Designing a Minibinder Against GrpE

The starting design was a helical minibinder of 68 residues, modelled against the nucleotide exchange factor GrpE from Alphaproteobacteria. It sat on a patch of target loops and strands, mainly through its third and fourth helices. All the structures and binding effects that follow came from computation, and none was measured.

Target sequence: MNKKDAPFRPELVAQLCVEYWKLAAATEKALSVVLASDGKRLVAQLKFSKRQLDVLLQDLGLRLVDFSGERFHPGLAVSVDNPGDFEEDEALVVGKTIEPTVMSDMTVIRLGRVIVAPVKQEEE

Starting binder: PSLRERFERKADEALGRIGDPEARELAEAFVRTGSLRIHFELQRRFPREHAEMNEVFLLWWQVQEAAQ

Structure prediction before any mutation:
Amino acid sequence: MNKKDAPFRPELVAQLCVEYWKLAAATEKALSVVLASDGKRLVAQLKFSKRQLDVLLQDLGLRLVDFSGERFHPGLAVSVDNPGDFEEDEALVVGKTIEPTVMSDMTVIRLGRVIVAPVKQEEE
Amino acid sequence: PSLRERFERKADEALGRIGDPEARELAEAFVRTGSLRIHFELQRRFPREHAEMNEVFLLWWQVQEAAQ
């Protein structure tokens, strides 16, 4: 009835979790090219931060879902970043996850973002 | 209501929200055929209308999965 402030929007929380996930992924990639002795402290920090993200997701009732390697169909809770690069009736898989899907129980809070690729068929 | 009845109801609702006749024609064609080509064409040409169909896409798959 009143114009009360919305205290919290689930899509914004989901976006924060996804950005956290992306930062962790970028940090992990950066560490793959650093000498182990030089990156030891940051590796420990990254491990702790990933665990904290898991705890936060659990407390929020959220799950990040990665569909990489699954057969693509229109019913997957993802947005495809490369639509239309494929032959008609071509079998497709999720080749790369740009952003994971955010779910609360059975509800999709935020679609993931993916790149799809053809399944290379060797026989009919 | 059955899964198919839910799908049909949500498809009718989403189609009713699509004003652009070309977008609606593509969306209707997807509902009839499940064509991946049509799904992607709708996304490329009419991304807002494609987003209106998200629940319909999910239910479409559930109907297919239930049928085997």

The binder's F30, L36, H39, F57 and W60 gathered around P74 in a target loop, and its W61 rested on the neighbouring H73. Further along the interface, binder F40 lay on a hydrophobic patch, Q43 hydrogen-bonded to the target's backbone, and R37 formed a salt bridge with target E88.

Trial 1. We begin with F40M in binder helix 3, where the phenylalanine touched target F72, V80, P83, F86 and L92. The variant was predicted to underperform the starting design, which remained the current lead. Methionine kept these contacts except L92, while binder L58 picked up target V108. A flexible chain probably covered this patch less well than a flat ring.

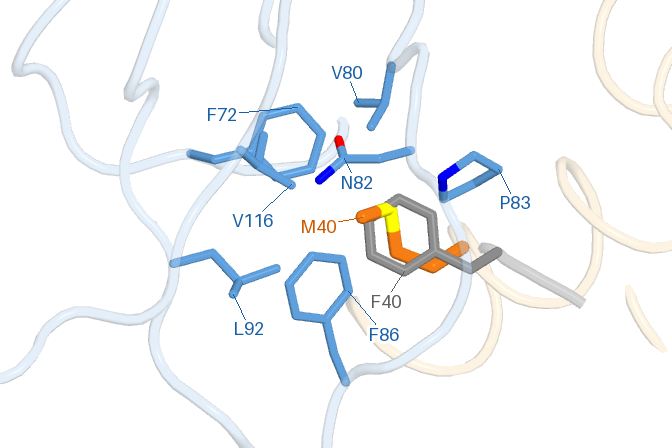
F40M near target F72, V80, P83, F86 and L92, with the old side chain gray, the new one orange and target residues blue. The close-ups each come from a single predicted structure, whose polar contacts are dashed; only those that persist from model to model count as bonds in the text.

Trial 2. H39K, also in helix 3, replaced a histidine that lay against target P74. Introduced into the current lead, it produced a large loss in predicted binding, and the binder could no longer be placed reliably. Proline stacks well against aromatic rings, so a charged, flexible lysine was probably a poor partner.

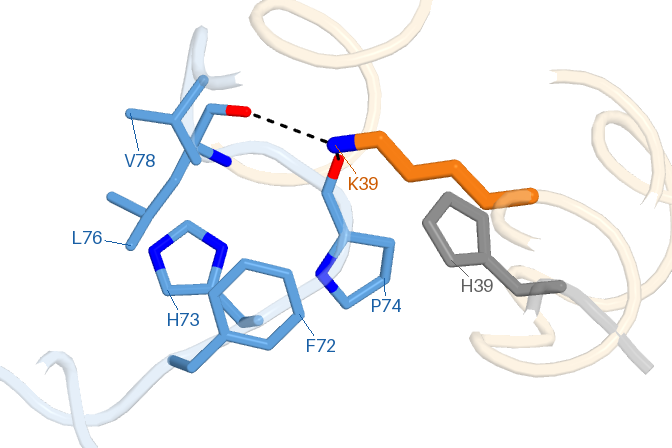
H39K with target F72, H73, P74, L76 and V78.

Trial 3. Next came R37H, F57V and L58Y together. Binder R37 had paired with target E88, while in helix 4 F57 touched P74 and L58 grazed G75. Modelled engagement with the target was sharply reduced relative to the current lead, and no dependable pose emerged. Losing a charge, removing a ring or adding bulk could each have contributed.

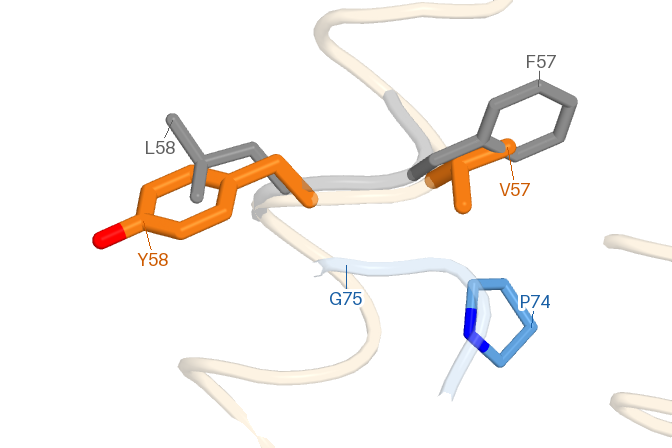
L58Y and F57V near target P74 and G75, with the variant laid onto the earlier design's pose.

Trial 4. H39Y returned to the binder histidine beside target P74. Once it was made, the predicted interaction was greatly strengthened, and this design became the current lead. Tyrosine kept the P74 contact and also reached target F72. A larger, less polar ring seems to have suited this hydrophobic stretch of loop.

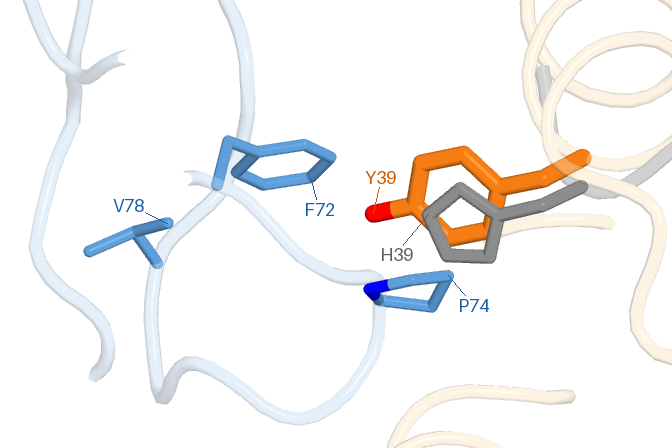
H39Y with target F72, P74 and V78.

Trial 5. F40M reappeared, now with L58N and W61Y in helix 4. Binder F40 had covered its hydrophobic patch, L58 had touched target A77, and W61 had touched H73 and G75. Against the current lead, the set likely lost on binding by a wide margin.

M40 again missed target L92. N58 hydrogen-bonded to the G75 backbone, Y61 added P74, and binder Q43 bonded to S79, but binder R44 let go of G84 and W60 of P74. The new hydrogen bonds evidently did not make up for what was lost, though the blame cannot be divided among the replacements.

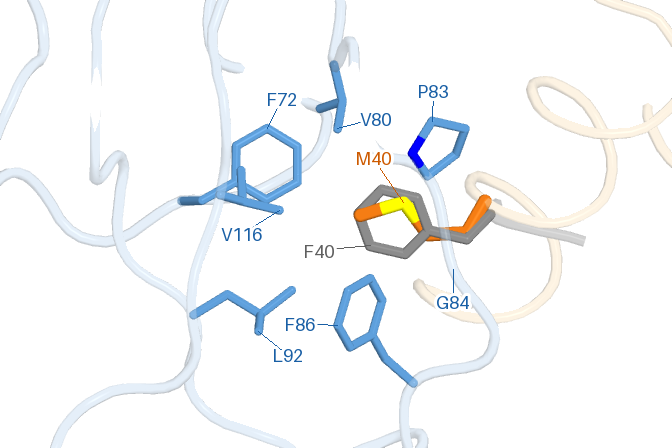
F40M with target F72, V80, P83, F86 and L92.

Trial 6. F40Y added a hydroxyl to the binder ring lying on target F72, V80, P83, F86 and L92. What it did, basically, was cut predicted binding severely, leaving no trustworthy pose. The patch may have had neither room nor a polar partner for that hydroxyl. Taken with the methionine result, this suggests a close fit to phenylalanine itself.

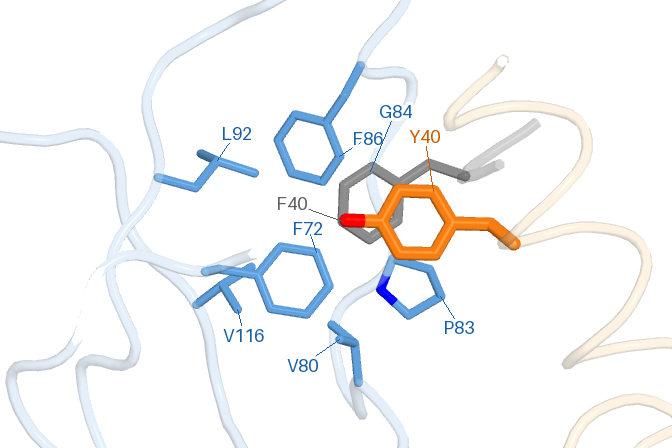
F40Y with target F72, V80, P83, F86 and L92.

Trial 7. Q43M changed the helix 3 glutamine that hydrogen-bonded to the backbone of target V80 and touched P83. It was predicted to underperform the current lead. Methionine lay against V80 and P83 but could not make that bond, and binder L36 lost target L92. An exposed backbone group on a strand probably needed a polar partner more than extra hydrophobic contact.

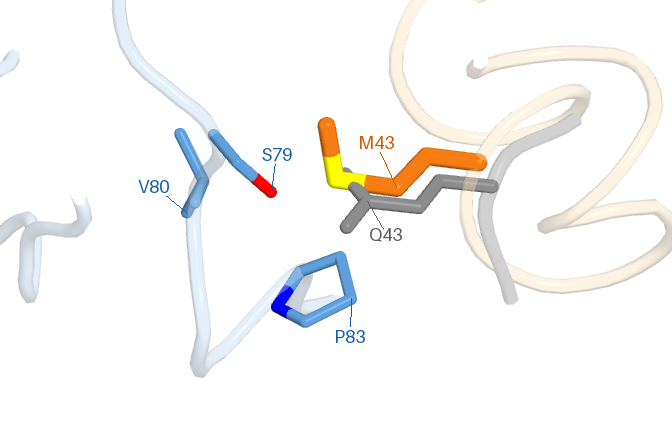
Q43M with target S79, V80 and P83.

Trial 8. R44I altered the next binder residue, an arginine that touched target P83 and G84 and hydrogen-bonded to the G84 backbone. It produced essentially no net change in predicted binding, and the current lead stayed. Isoleucine kept only P83. Either the bond to G84 was worth little, or hydrophobic contact with the proline compensated.

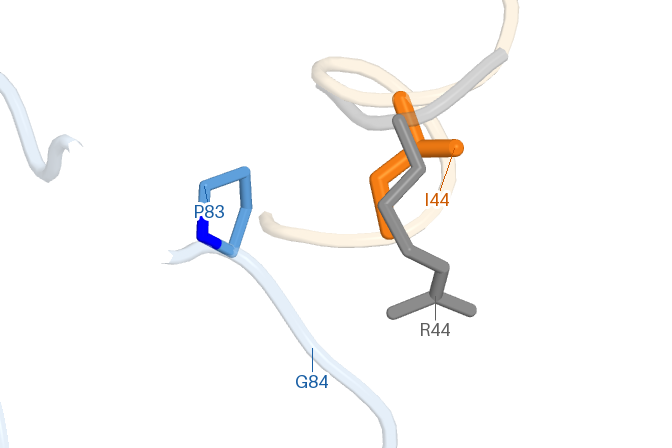
R44I with target P83 and G84.

Trial 9. A51F, in helix 4, replaced an alanine with no consistent target contact. Modelled engagement improved, and the variant became the current lead. The ring reached target I109 and L111, hydrophobic surface that alanine was presumably too short to use.

Helix 3 adjusted as well. The backbone of binder L36 bonded to target E88, and Q43 settled against S79 and V80, while L36 lost F72 and L92, and F40 lost F86.

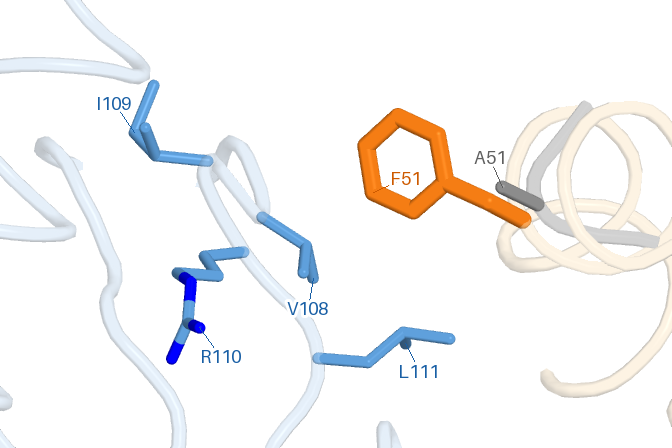
A51F with target V108, I109, R110 and L111, with the old binder laid onto the new pose.

Trial 10. F51L exchanged that binder ring, resting on target I109 and L111, for leucine. Once it was made, the predicted interaction was undermined. Leucine held L111 but not I109. Helix 3 gave up its recent gains and instead picked up contacts with target F72, P83 and L92. Hydrophobicity alone was apparently not enough without the reach of phenylalanine.

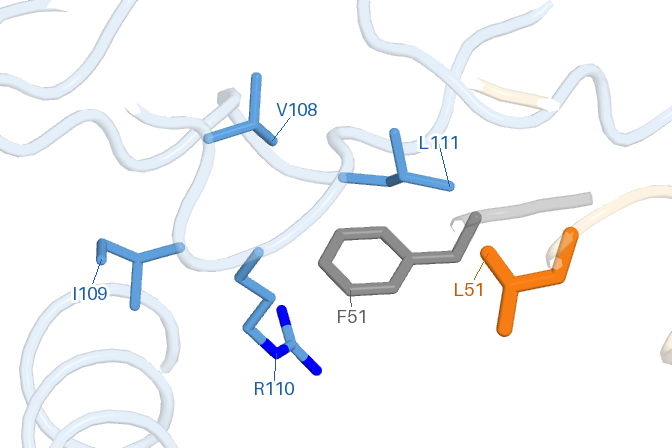
F51L with target V108, I109, R110 and L111.

Trial 11. V31F in helix 2, Y39F in helix 3 and Q62E in helix 4 came together. Binder Y39 had touched target F72 and P74, while V31 and Q62 had no lasting target contact. Against the current lead, the set likely won on binding, and all three replacements were carried forward.

F39 kept only P74, and F31 and E62 remained off the target. Binder R37 gained a salt bridge with D85, and N54 bonded to the backbone of G75 and L76. Meanwhile, binder L36 and W61 lost hydrogen bonds to E88 and H73, and Q43 stopped packing against V80. The effect may have been indirect, and this trial could credit no single replacement.

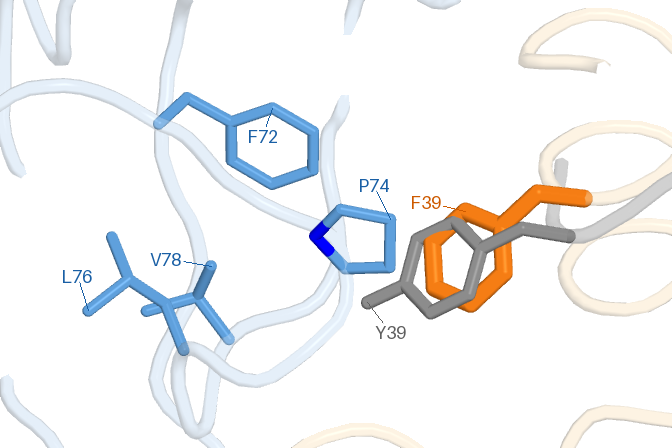
Y39F with target F72, P74, L76 and V78.

Trial 12. F39Y restored the hydroxyl to the binder ring on target P74. What it did, basically, was leave predicted binding as it was, so F39 stayed. Tyrosine regained F72 and bonded to the G75 backbone, but binder N54 lost A77 and F57 lost P74. Either ring served, which suggests that the preceding gain involved V31F, Q62E or both, although direct contacts do not explain how.

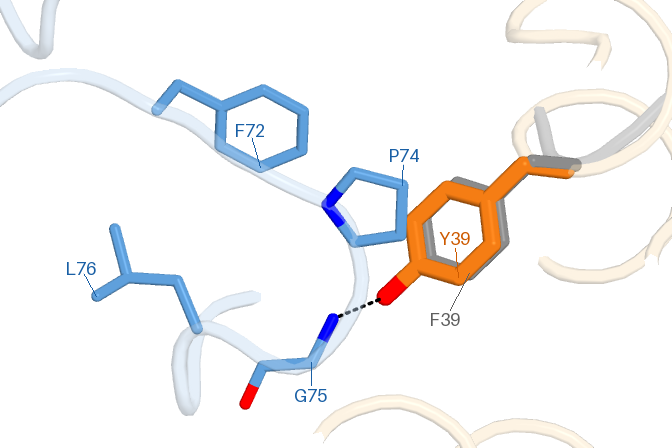
F39Y with target F72, P74, G75 and L76.

Trial 13. Q43G removed the binder side chain that lay on target S79 and bonded to the V80 backbone. It was predicted to underperform the current lead. Glycine made no regular contact, binder R37 lost D85, and N54 lost its backbone bonds, although binder F39, F40 and H50 gained F72, L92 and L111, respectively. As with methionine, the missing bond to V80 was a likely cause, and glycine may also have loosened the helix.

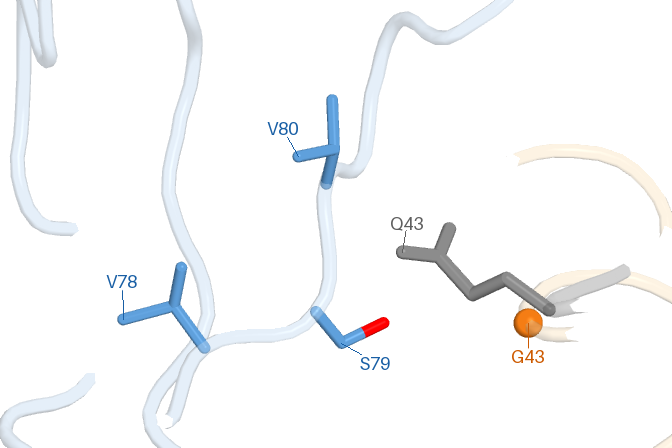
Q43G with target V78, S79 and V80.

Trial 14. F30I, L36E and W60Y changed residues in binder helices 2, 3 and 4, all of which touched target P74. Introduced into the current lead, they produced a large loss in predicted binding, with no credible placement of the binder. Together they probably dismantled the hydrophobic enclosure around the proline. The glutamate may also have been repelled by target E87 and E90, but its share is unknown.

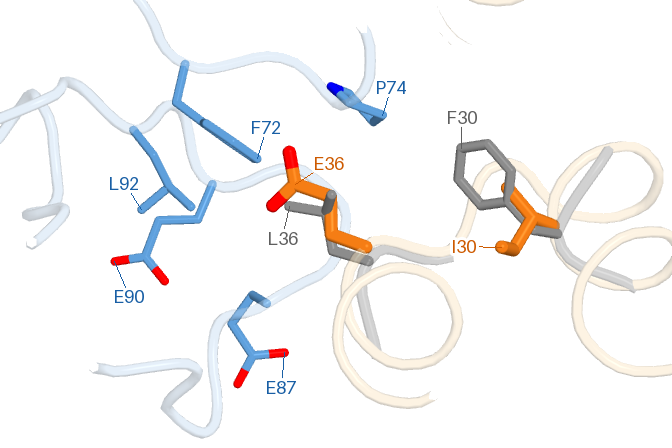
L36E and F30I near target F72, P74, E87, E90 and L92, with the variant laid onto the earlier design's pose.

Trial 15. F30R changed only the helix 2 ring that touched target P74. Modelled engagement was drastically reduced relative to the current lead, and the pose became uncertain. Much like lysine at binder position 39, arginine probably put a charge where the proline needed nonpolar cover. It may also have disturbed the binder's own packing.

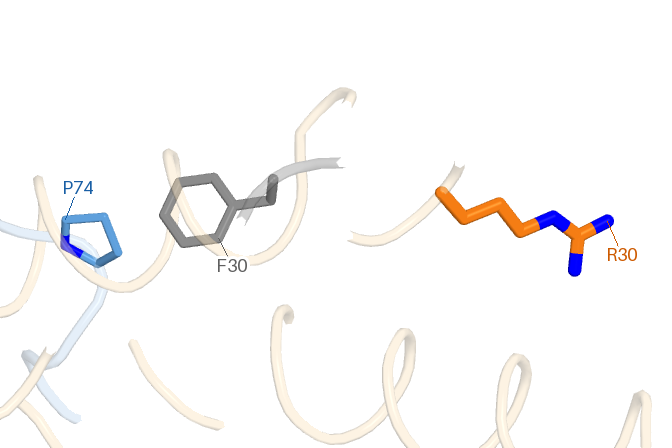
F30R near target P74, with the variant laid onto the earlier design's pose.

Trial 16. L58V shortened the helix 4 residue resting on target G75. Once it was made, the predicted interaction was weakened. Valine still touched G75, so the local contact does not explain the result. Binder R37 lost target D85, however, and N54 lost its bond to L76. Valine branches close to the backbone and suits helices less well, so it may have shifted the fit.

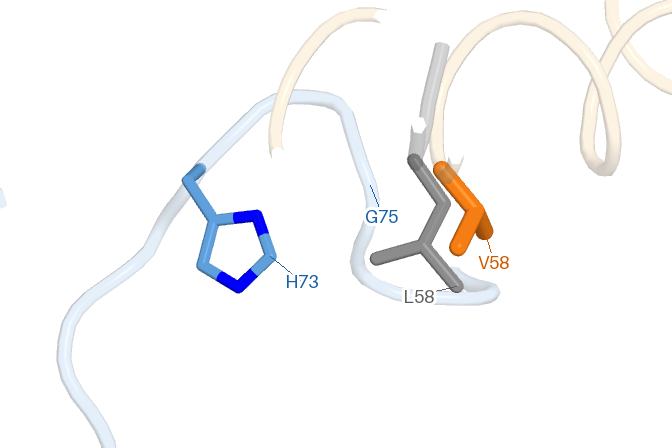
L58V with target H73 and G75.

Trial 17. R37A, F39W and F57R came as a set. Binder R37 had formed salt bridges with target D85 and E87, and both phenylalanines had touched P74. Against the current lead, the set likely lost heavily on binding, and it yielded no reliable pose. The missing salt bridges, the bulkier ring and the charge beside the proline were all plausible causes, and none was isolated.

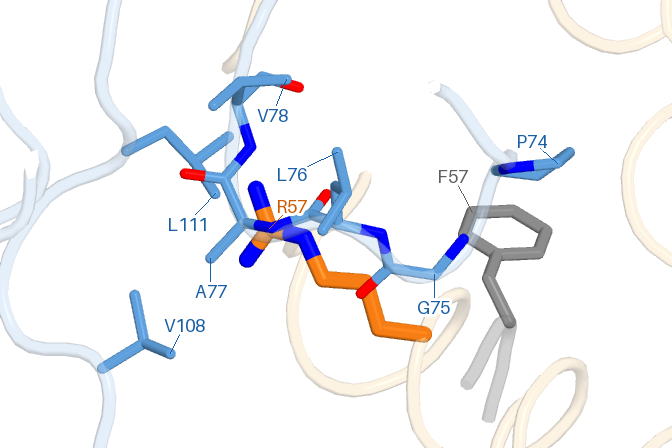
F57R near target P74, G75, L76 and A77, with the variant laid onto the earlier design's pose.

Trial 18. H50Y enlarged a helix 4 residue that only brushed target V78, S79 and L111. What it did, basically, was reduce predicted binding steeply. Yet tyrosine bonded to the V78 backbone and lay against L111, and the only loss elsewhere was the bond from binder N54 to G75. The contacts do not account for so large a drop, though crowding is a possibility.

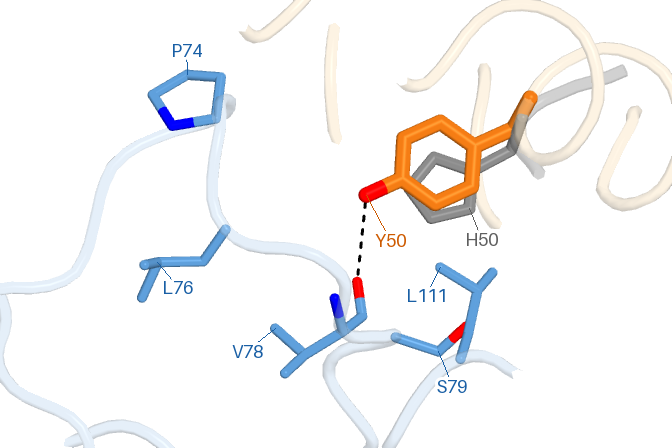
H50Y with target P74, L76, V78, S79 and L111.

Trial 19. F57Y added a hydroxyl to a helix 4 ring resting on target P74. It was predicted to underperform the current lead. Tyrosine only skimmed P74 and G75, binder N54 lost its bonds to G75 and L76, and R37 lost D85. Unlike binder position 39, this site seemed unable to take a hydroxyl without disturbing the fit against the loop.

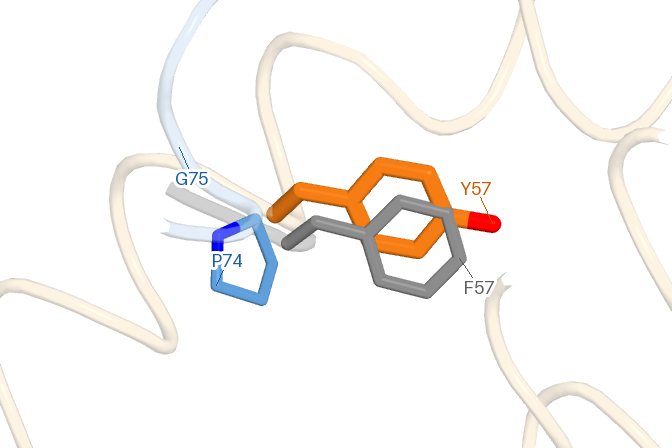
F57Y with target P74 and G75.

The best design overall was the one from trial 11, which differed from the start by V31F, H39F, A51F and Q62E. Its predicted binding was far better than the starting design's, and its interface was modelled with confidence.

Final binder: PSLRERFERKADEALGRIGDPEARELAEAFFRTGSLRIFFELQRRFPREHFEMNEVFLLWWEVQEAAQ

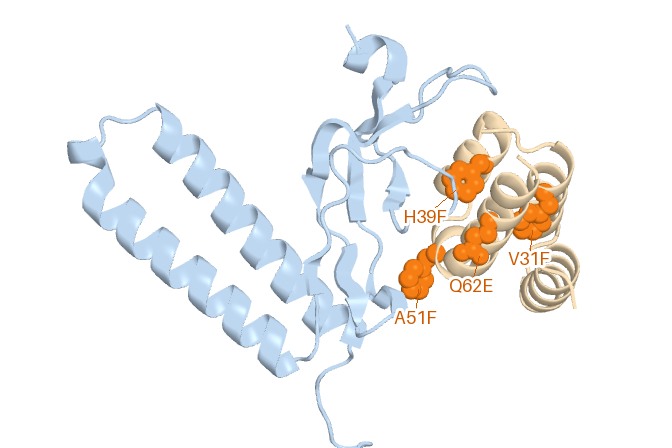
The whole final complex, with the target pale blue, the binder pale orange and the side chains that differ from the start as orange spheres.

So what does this target want from a binder? Above all, the predictions favor a hydrophobic, largely aromatic enclosure around target P74, made by binder F30, L36, F39, F57 and W60. Position 39 can be phenylalanine or tyrosine, while 57 does better as phenylalanine. Beside them, L58 rests on target G75 and W61 on H73. The predictions also favor phenylalanine at binder position 40, against target F72, V80 and P83, and at 51, where it reaches I109 and L111.

Among polar residues, they favor glutamine at binder position 43 for the target's V80 backbone. The best model also had binder N54 bonded to the G75 and L76 backbone, S35 bonded to E88, and R37 paired with D85 and E87, although none of these was tested alone. Binder position 44 tolerated isoleucine, and the roles of F31 and E62 remain unexplained.

The predictions argue against charges beside target P74, tyrosine at binder positions 40, 50 or 57, and slimmer side chains at 40, 51 or 58. They also caution against judging a replacement by its new contacts alone, since an added hydrogen bond sometimes came with much weaker predicted binding.